# Binder variants against ribosomal protein eS6

The target is small ribosomal subunit protein eS6 from Thermoplasma volcanium.

Target sequence: MANSLAIIADPKTGKTYKREIPSERMSSLIGRKIGEEVDGVFFDLVGYKMKITGGSSVDGFAMRPDLQTQGKKQILVKYTSGYRGKNGIRKRITARGSIIGSDITQINLKITQYGPTPIEEKKDDQQA

Starting minibinder: GELVKDIRVLYRNGDYAVSEVKLPDGRYVRVTLNKEVGRAYAWLFDKNGDQLDTGSFEIKDYDYRIRAFFGNIGFEVDPEDIFRN

The two are predicted to dock like this:
Amino acid sequence: MANSLAIIADPKTGKTYKREIPSERMSSLIGRKIGEEVDGVFFDLVGYKMKITGGSSVDGFAMRPDLQTQGKKQILVKYTSGYRGKNGIRKRITARGSIIGSDITQINLKITQYGPTPIEEKKDDQQA
Amino acid sequence: GELVKDIRVLYRNGDYAVSEVKLPDGRYVRVTLNKEVGRAYAWLFDKNGDQLDTGSFEIKDYDYRIRAFFGNIGFEVDPEDIFRN
């Protein structure tokens, strides 16, 4: 995918919007992390503010808010599926850290401050 | 578990698709299929949009892992319905 994808939740309406992010605007997001509020101008939503709530990397790993890194790390997690009889068995899995880097291709966000112009509703979004 | 069917595909472009499943309790799950690299991702959000949980896994395990993800939070889903056109 040449551009990154932003998936933007609106908590007031329960609607979710999608925006493709050009690489130029993606540069402005590098270094920000899950939990950080960013300006909606990066997503053509002038006057809005949004919180980064998650994301995923180009190589297929979801971002975890509890890893303060820009890259991937192997972490030890408890393995619970199908492993009877041993408490605390730990397996290494690969997880992606919470800090946006150039490898992030999907960014999940939620609106935290609304701008003066409503987000345009598409007719497909109005189905009951 | 309760079978959930409030599903909307949000994005589809070639080997990349995103869908969202609303739960009766106001939480929601977003699922991404990335066929280019053979992986899928799931996020659980509370009703205010904050991430509660996430997982990523290989698509070859999709049915099992998606059922487990929903089952862990008390719901059942037909994994085929998540990206049905």
């Amino acid at each position: 995918m040449a551009n990154s994808l932003a998936i933007i939740a609106d908590p007031k309406t329960g609607k979710t919007y999608k925006r493709e992010i050009p690489s130029e605007r993606m540069s402005s997001l590098i270094g920000r992390k899950i939990g950080e509020e960013v300006d909606g101008v990066f997503f053509d939503l002038v006057g809005y503010k949004m919180k980064i709530t998650g994301g995923s990397s180009v190589d297929g790993f979801a971002m975890r808010p509890d890893l303060q890194t820009q890259g991937k790390k192997q972490i030890l997690v408890k393995y619970t599926s199908g492993y009877r009889g041993k408490n605390g068995i730990r397996k290494r899995i690969t997880a992606r850290g919470s800090i946006i880097g150039s490898d992030i291709t999907q960014i999940n966000l939620k609106i935290t401050q609304y701008g003066p112009t409503p987000i345009e509703e598409k007719k497909d979004d109005q189905q009951a | 578990g309760e079978l959930v069917k409030d599903i909307r595909v949000l994005y589809r472009n070639g080997d990349y698709a995103v869908s969202e499943v609303k739960l009766p309790d106001g939480r929601y799950v977003r699922v991404t299929l990335n066929k280019e690299v053979g992986r899928a991702y799931a996020w659980l959000f509370d009703k205010n949009g904050d991430q509660l949980d996430t997982g990523s896994f290989e698509i070859k395990d999709y049915d099992y892992r998606i059922r487990a993800f929903f089952g862990n939070i008390g719901f059942e889903v037909d994994p085929e319905d998540i990206f049905r056109n």

All structures and effects on binding described here come from computation, not from experiment.

## Round 1

Q: Is there any binding benefit from R8H+R39E+W43L?

A: None; it is a large predicted liability. In the parent (the best design so far), Arg8 and Arg39 hydrogen-bond to the target backbone at Thr16 and Gly60, while Trp43 covers target Gly55, Ser56, Ala62 and Gln106. The variant cannot be placed reliably, so the cause stays unresolved.

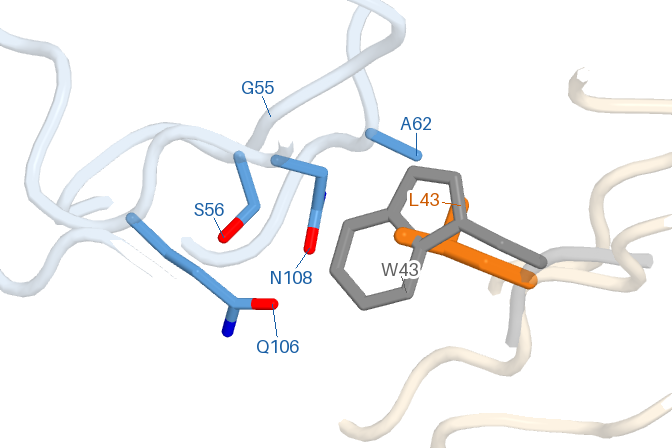
W43L near target Gly55, Ser56, Ala62 and Gln106, with the old side chain gray, the new one orange and target residues blue. In every panel, a dashed line is a polar contact in that particular model; the text goes by what most predictions agree on, which may be fewer bonds.

## Round 2

Q: Is R30Q+G49F an improvement or a regression?

A: A predicted improvement, and the new parent. Binder Gln30 keeps arginine's hydrogen bond to target Asn108 but loses contact with target Ile7. In a binder loop, Phe49 reaches target Ala9, Asp10, Pro11 and Lys110, plausibly covering surface that glycine leaves bare. Neither replacement is tested alone.

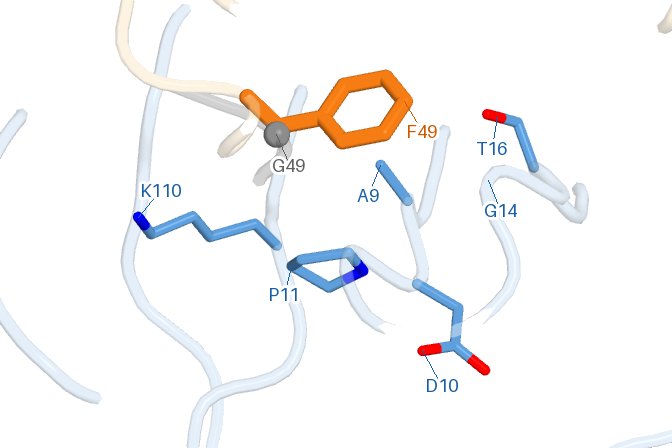
G49F near target Ala9, Asp10, Pro11 and Lys110.

## Round 3

Q: What would you expect from T54L?

A: Expect roughly unchanged binding, so the parent stays. Leucine rests against target Ala62 and Arg64, which threonine only grazes, but binder Trp43 loses packing, perhaps cancelling the gain.

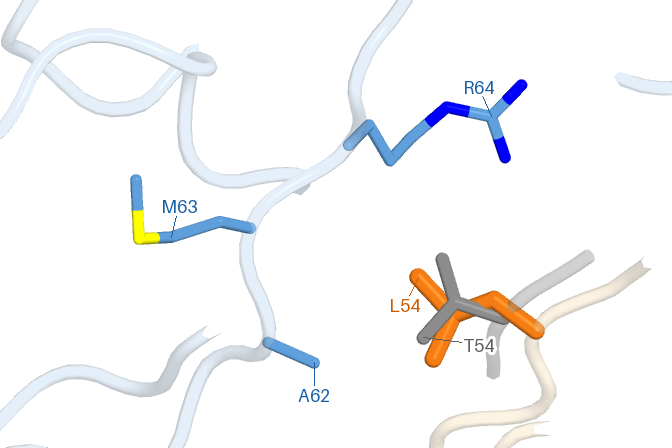
T54L near target Ala62, Met63 and Arg64.

## Round 4

Q: What happens to binding with E20H+R39M+F75V?

A: Predicted binding decreases. Binder His20 preserves the hydrogen bond to target Thr16, and position 75 makes no lasting contact either way. Binder Met39 is the likeliest cause, giving up arginine's hold on target Gly60 and Phe61.

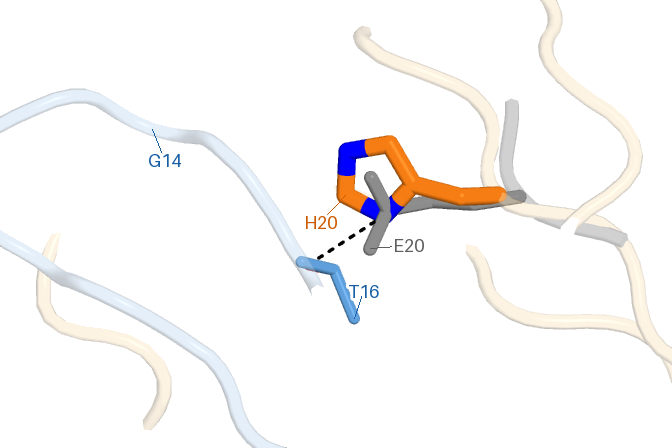
E20H near target Gly14 and Thr16.

## Round 5

Q: Does F49M+G74L bring any benefit?

A: None; predicted binding falls sharply. Binder Met49 keeps most of the ring's contacts but loses target Asp10, and binder Tyr11 lets go of target Glu20. Position 74 stays off the interface, though leucine might strain a loop suited to glycine. The contacts alone hardly explain so large a drop.

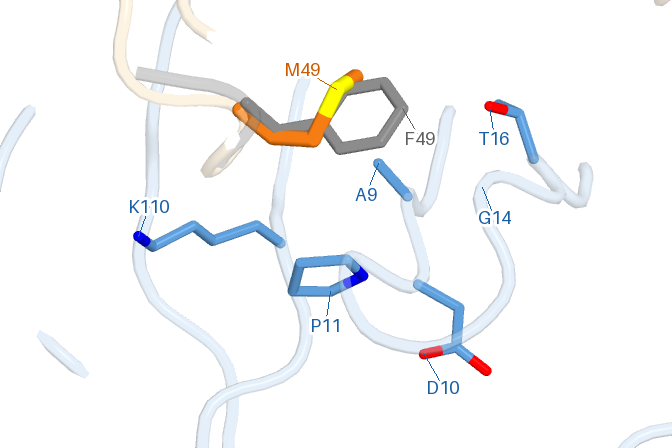
F49M near target Ala9, Asp10, Pro11 and Lys110.

## Round 6

Q: Does Y16L+F45S improve on the parent or fall behind?

A: It is predicted to fall behind. Binder Tyr16 lies against target Leu5 and hydrogen-bonds to target Gln106; leucine has no hydroxyl and only skims that Leu5. Binder Ser45 loses phenylalanine's faint contact with target Thr53 and Asn108.

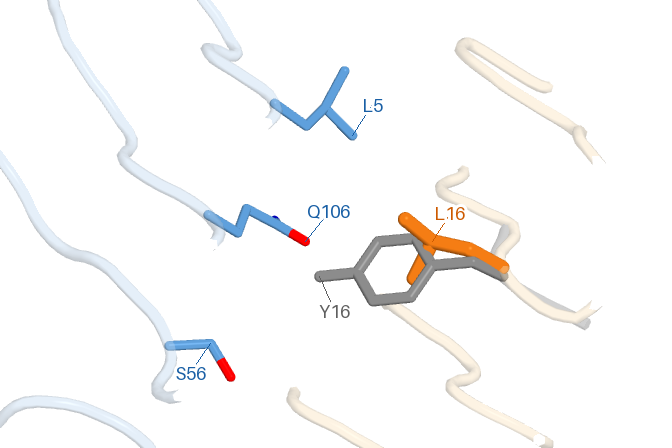
Y16L near target Leu5, Ser56 and Gln106.

## Round 7

Q: What should we expect from R39M+T54G?

A: Expect weaker binding. Binder Met39 still meets target Gly60 but loses the hydrogen bond there and the packing against target Phe61. New backbone hydrogen bonds from binder Gly54 to target Arg64 and Ser81 apparently do not compensate.

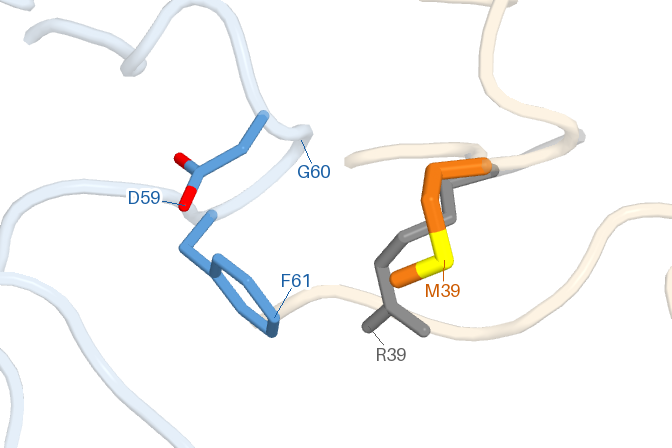
R39M near target Asp59, Gly60 and Phe61.

## Round 8

Q: If R39I is introduced, what happens?

A: Modelled binding decreases. Isoleucine touches target Gly60 without hydrogen-bonding to it and misses target Phe61. This lone replacement suggests that arginine's reach and polar tip suit this target loop.

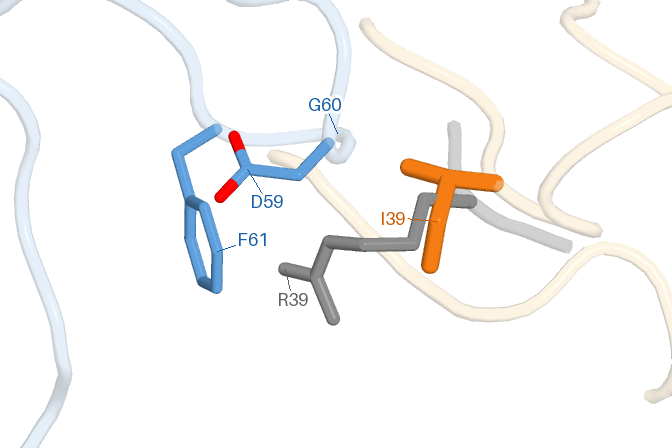
R39I near target Asp59, Gly60 and Phe61.

## Round 9

Q: Is anything gained from G55E?

A: Yes, a slight predicted benefit, and this becomes the parent. Neither residue makes a lasting target contact here, so contacts do not explain it. Glutamate may steady the binder strand better than flexible glycine.

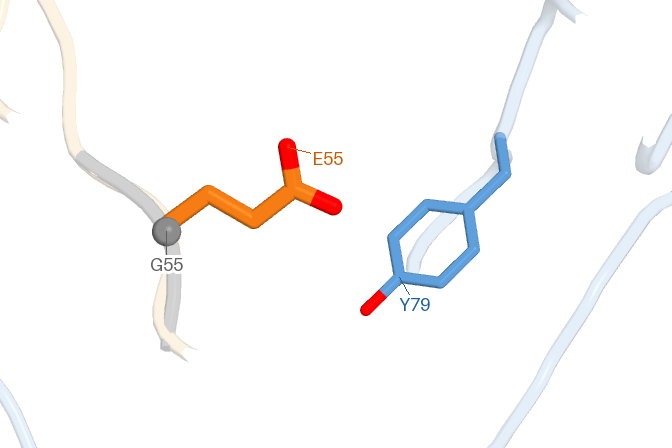
G55E with target Tyr79.

## Round 10

Q: Is Q30R+N48D a step forward or back?

A: Neither; it is predicted on par, and the parent stays. Binder Arg30 regains target Ile7 while bonding to target Asn108, and binder Asp48 keeps the backbone hydrogen bond to target Lys110. This hints that Gln30 contributes little in round 2.

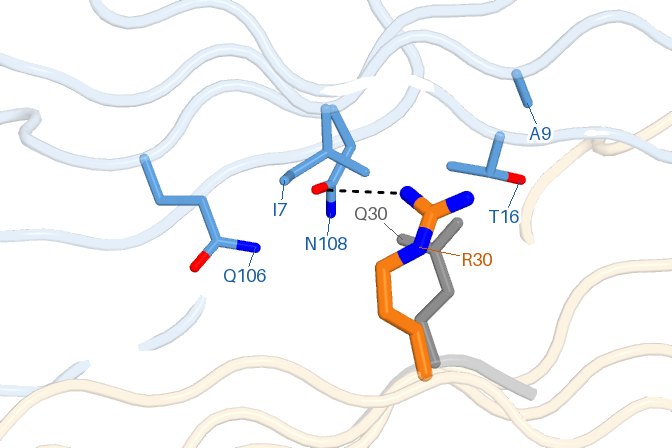
Q30R near target Ile7 and Asn108.

## Round 11

Q: What would you expect of E36R+T54M?

A: Expect little change. Binder Arg36 hydrogen-bonds to the backbone of target Val58, where glutamate has no steady partner, and binder Met54 settles against target Ala62 and Arg64. The extra contacts bring no evident gain, and neither replacement is kept.

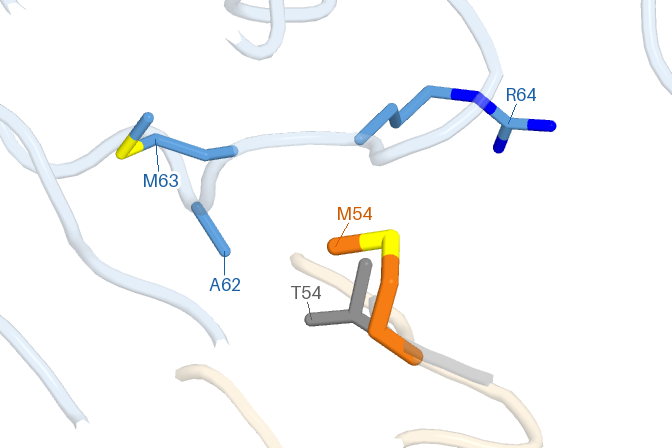
T54M near target Ala62, Met63 and Arg64.

## Round 12

Q: What happens with T54M alone?

A: Predicted binding stays put, as does the parent. Methionine leans on target Arg64 more than threonine does but, as with leucine, added bulk here seems to buy little.

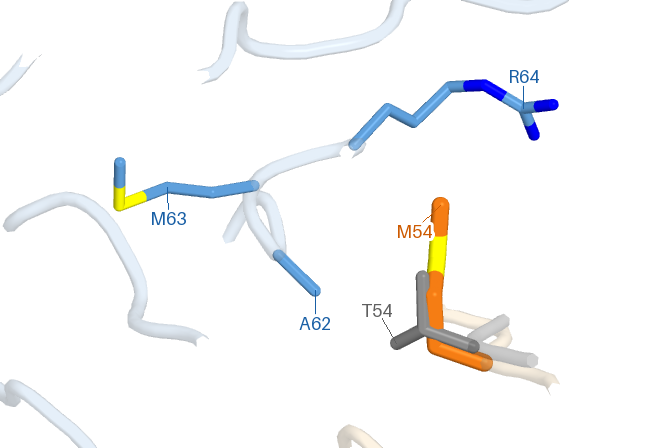
T54M beside target Ala62, Met63 and Arg64.

## Round 13

Q: Does binding benefit from F45H+D50W+A68G?

A: No; the predicted loss is large, and no reliable complex emerges. The parent's Phe45 and Ala68 only brush the target, whereas its Asp50 forms salt bridges with target Lys51 and Lys110. Trading that charge for bulky tryptophan is the chief suspect, though unproven.

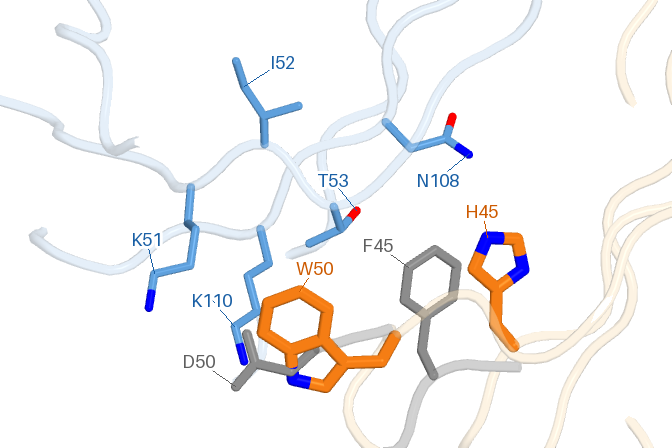
D50W and F45H near target Lys51, Thr53, Asn108 and Lys110.

## Round 14

Q: Is Y16T+W43S+R65W an improvement or a regression?

A: A predicted regression. Binder Thr16 loses tyrosine's bond to target Gln106 and most contact with target Leu5, while binder Ser43 vacates target Gly55, Ser56 and Ala62. Binder Trp65 removes a positive charge near target Lys91 and meets target Tyr83, apparently too little to compensate.

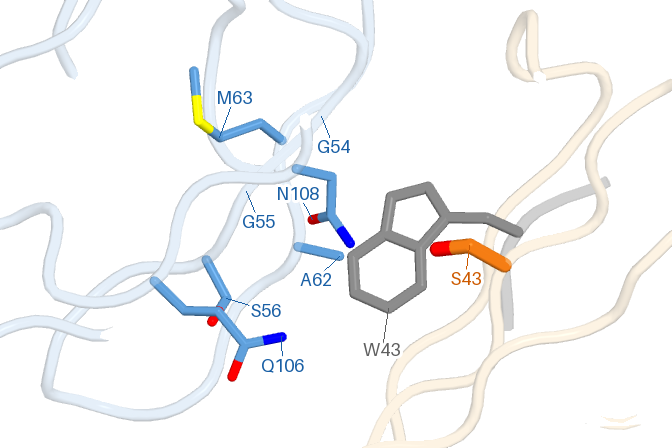
W43S near target Gly55, Ser56 and Ala62.

## Round 15

Q: What would you expect from W43T+Y64K+R65M?

A: Expect slightly stronger binding; this becomes the parent. Binder Thr43 loses tryptophan's packing, but neighbouring Tyr41 now engages target Ser56, Ala62 and Gln106, perhaps filling in. Binder Lys64 loses tyrosine's hydrogen bond to the backbone of target Gly82. Neutral Met65 on the binder may relieve arginine's repulsion of target Lys91. No single replacement can take the credit.

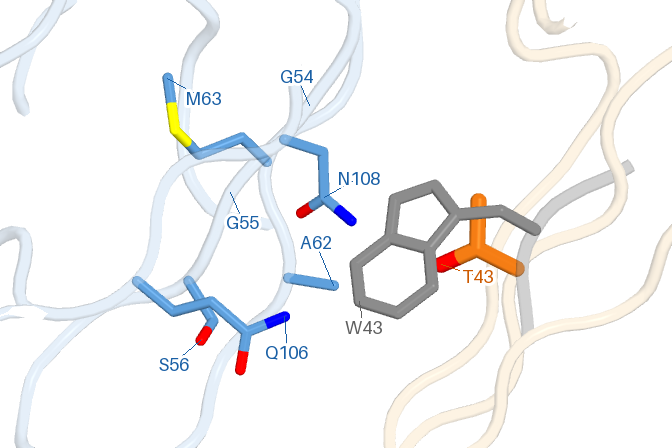
W43T near target Gly55, Ser56, Ala62 and Gln106.

## Round 16

Q: What does N48D do to binding?

A: Predicted binding holds level, and the parent stays. The hydrogen bond to target Lys110 comes from the binder backbone, which probably explains why either side chain serves.

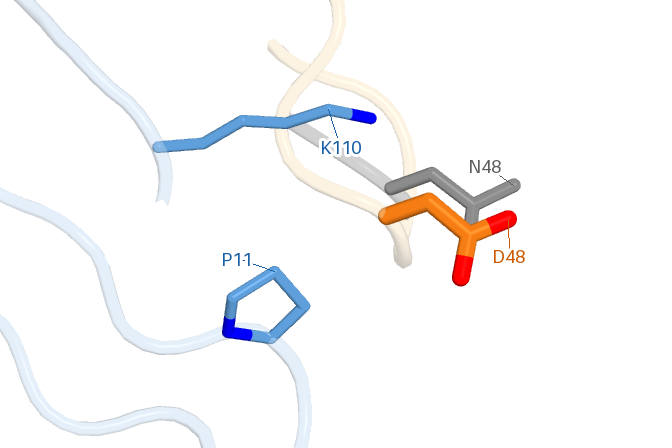
N48D near target Pro11 and Lys110.

## The best design

The round 15 design carries R30Q+W43T+G49F+G55E+Y64K+R65M and is predicted to bind far better than the start.

Final sequence: GELVKDIRVLYRNGDYAVSEVKLPDGRYVQVTLNKEVGRAYATLFDKNFDQLDTESFEIKDYDKMIRAFFGNIGFEVDPEDIFRN

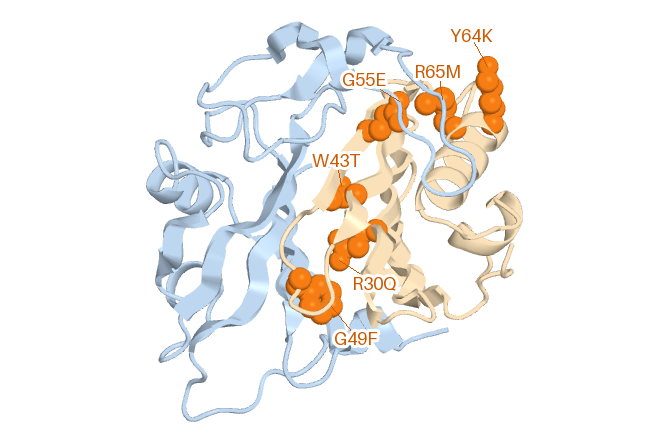
The final complex, with the target pale blue, the binder pale orange and side chains that differ from the start as orange spheres.

## What this target wants

The predictions favor arginine at binder position 39, against target Gly60 and Phe61. On evidence from combined replacements, they also favor phenylalanine at 49 over target Ala9 and Pro11, tyrosine at 16 between target Leu5 and Gln106, and aspartate at 50 facing target Lys51 and Lys110.

In the final model, binder Tyr11 and Tyr41 supply both packing and hydrogen bonds, though neither is varied. Binder Asp53 and Glu55 pair with target Arg64 and Lys91, suggesting that acidic side chains suit this basic stretch.

Binder positions 30, 48 and 54 tolerate some variety, and Trp43 is dispensable in at least one setting, where Tyr41 takes up nearby contacts. The predictions argue against shorter hydrophobic residues at 39, losing the rings at 16 or 49, removing the charge at 50 and, more tentatively, placing positive charge beside target Lys91.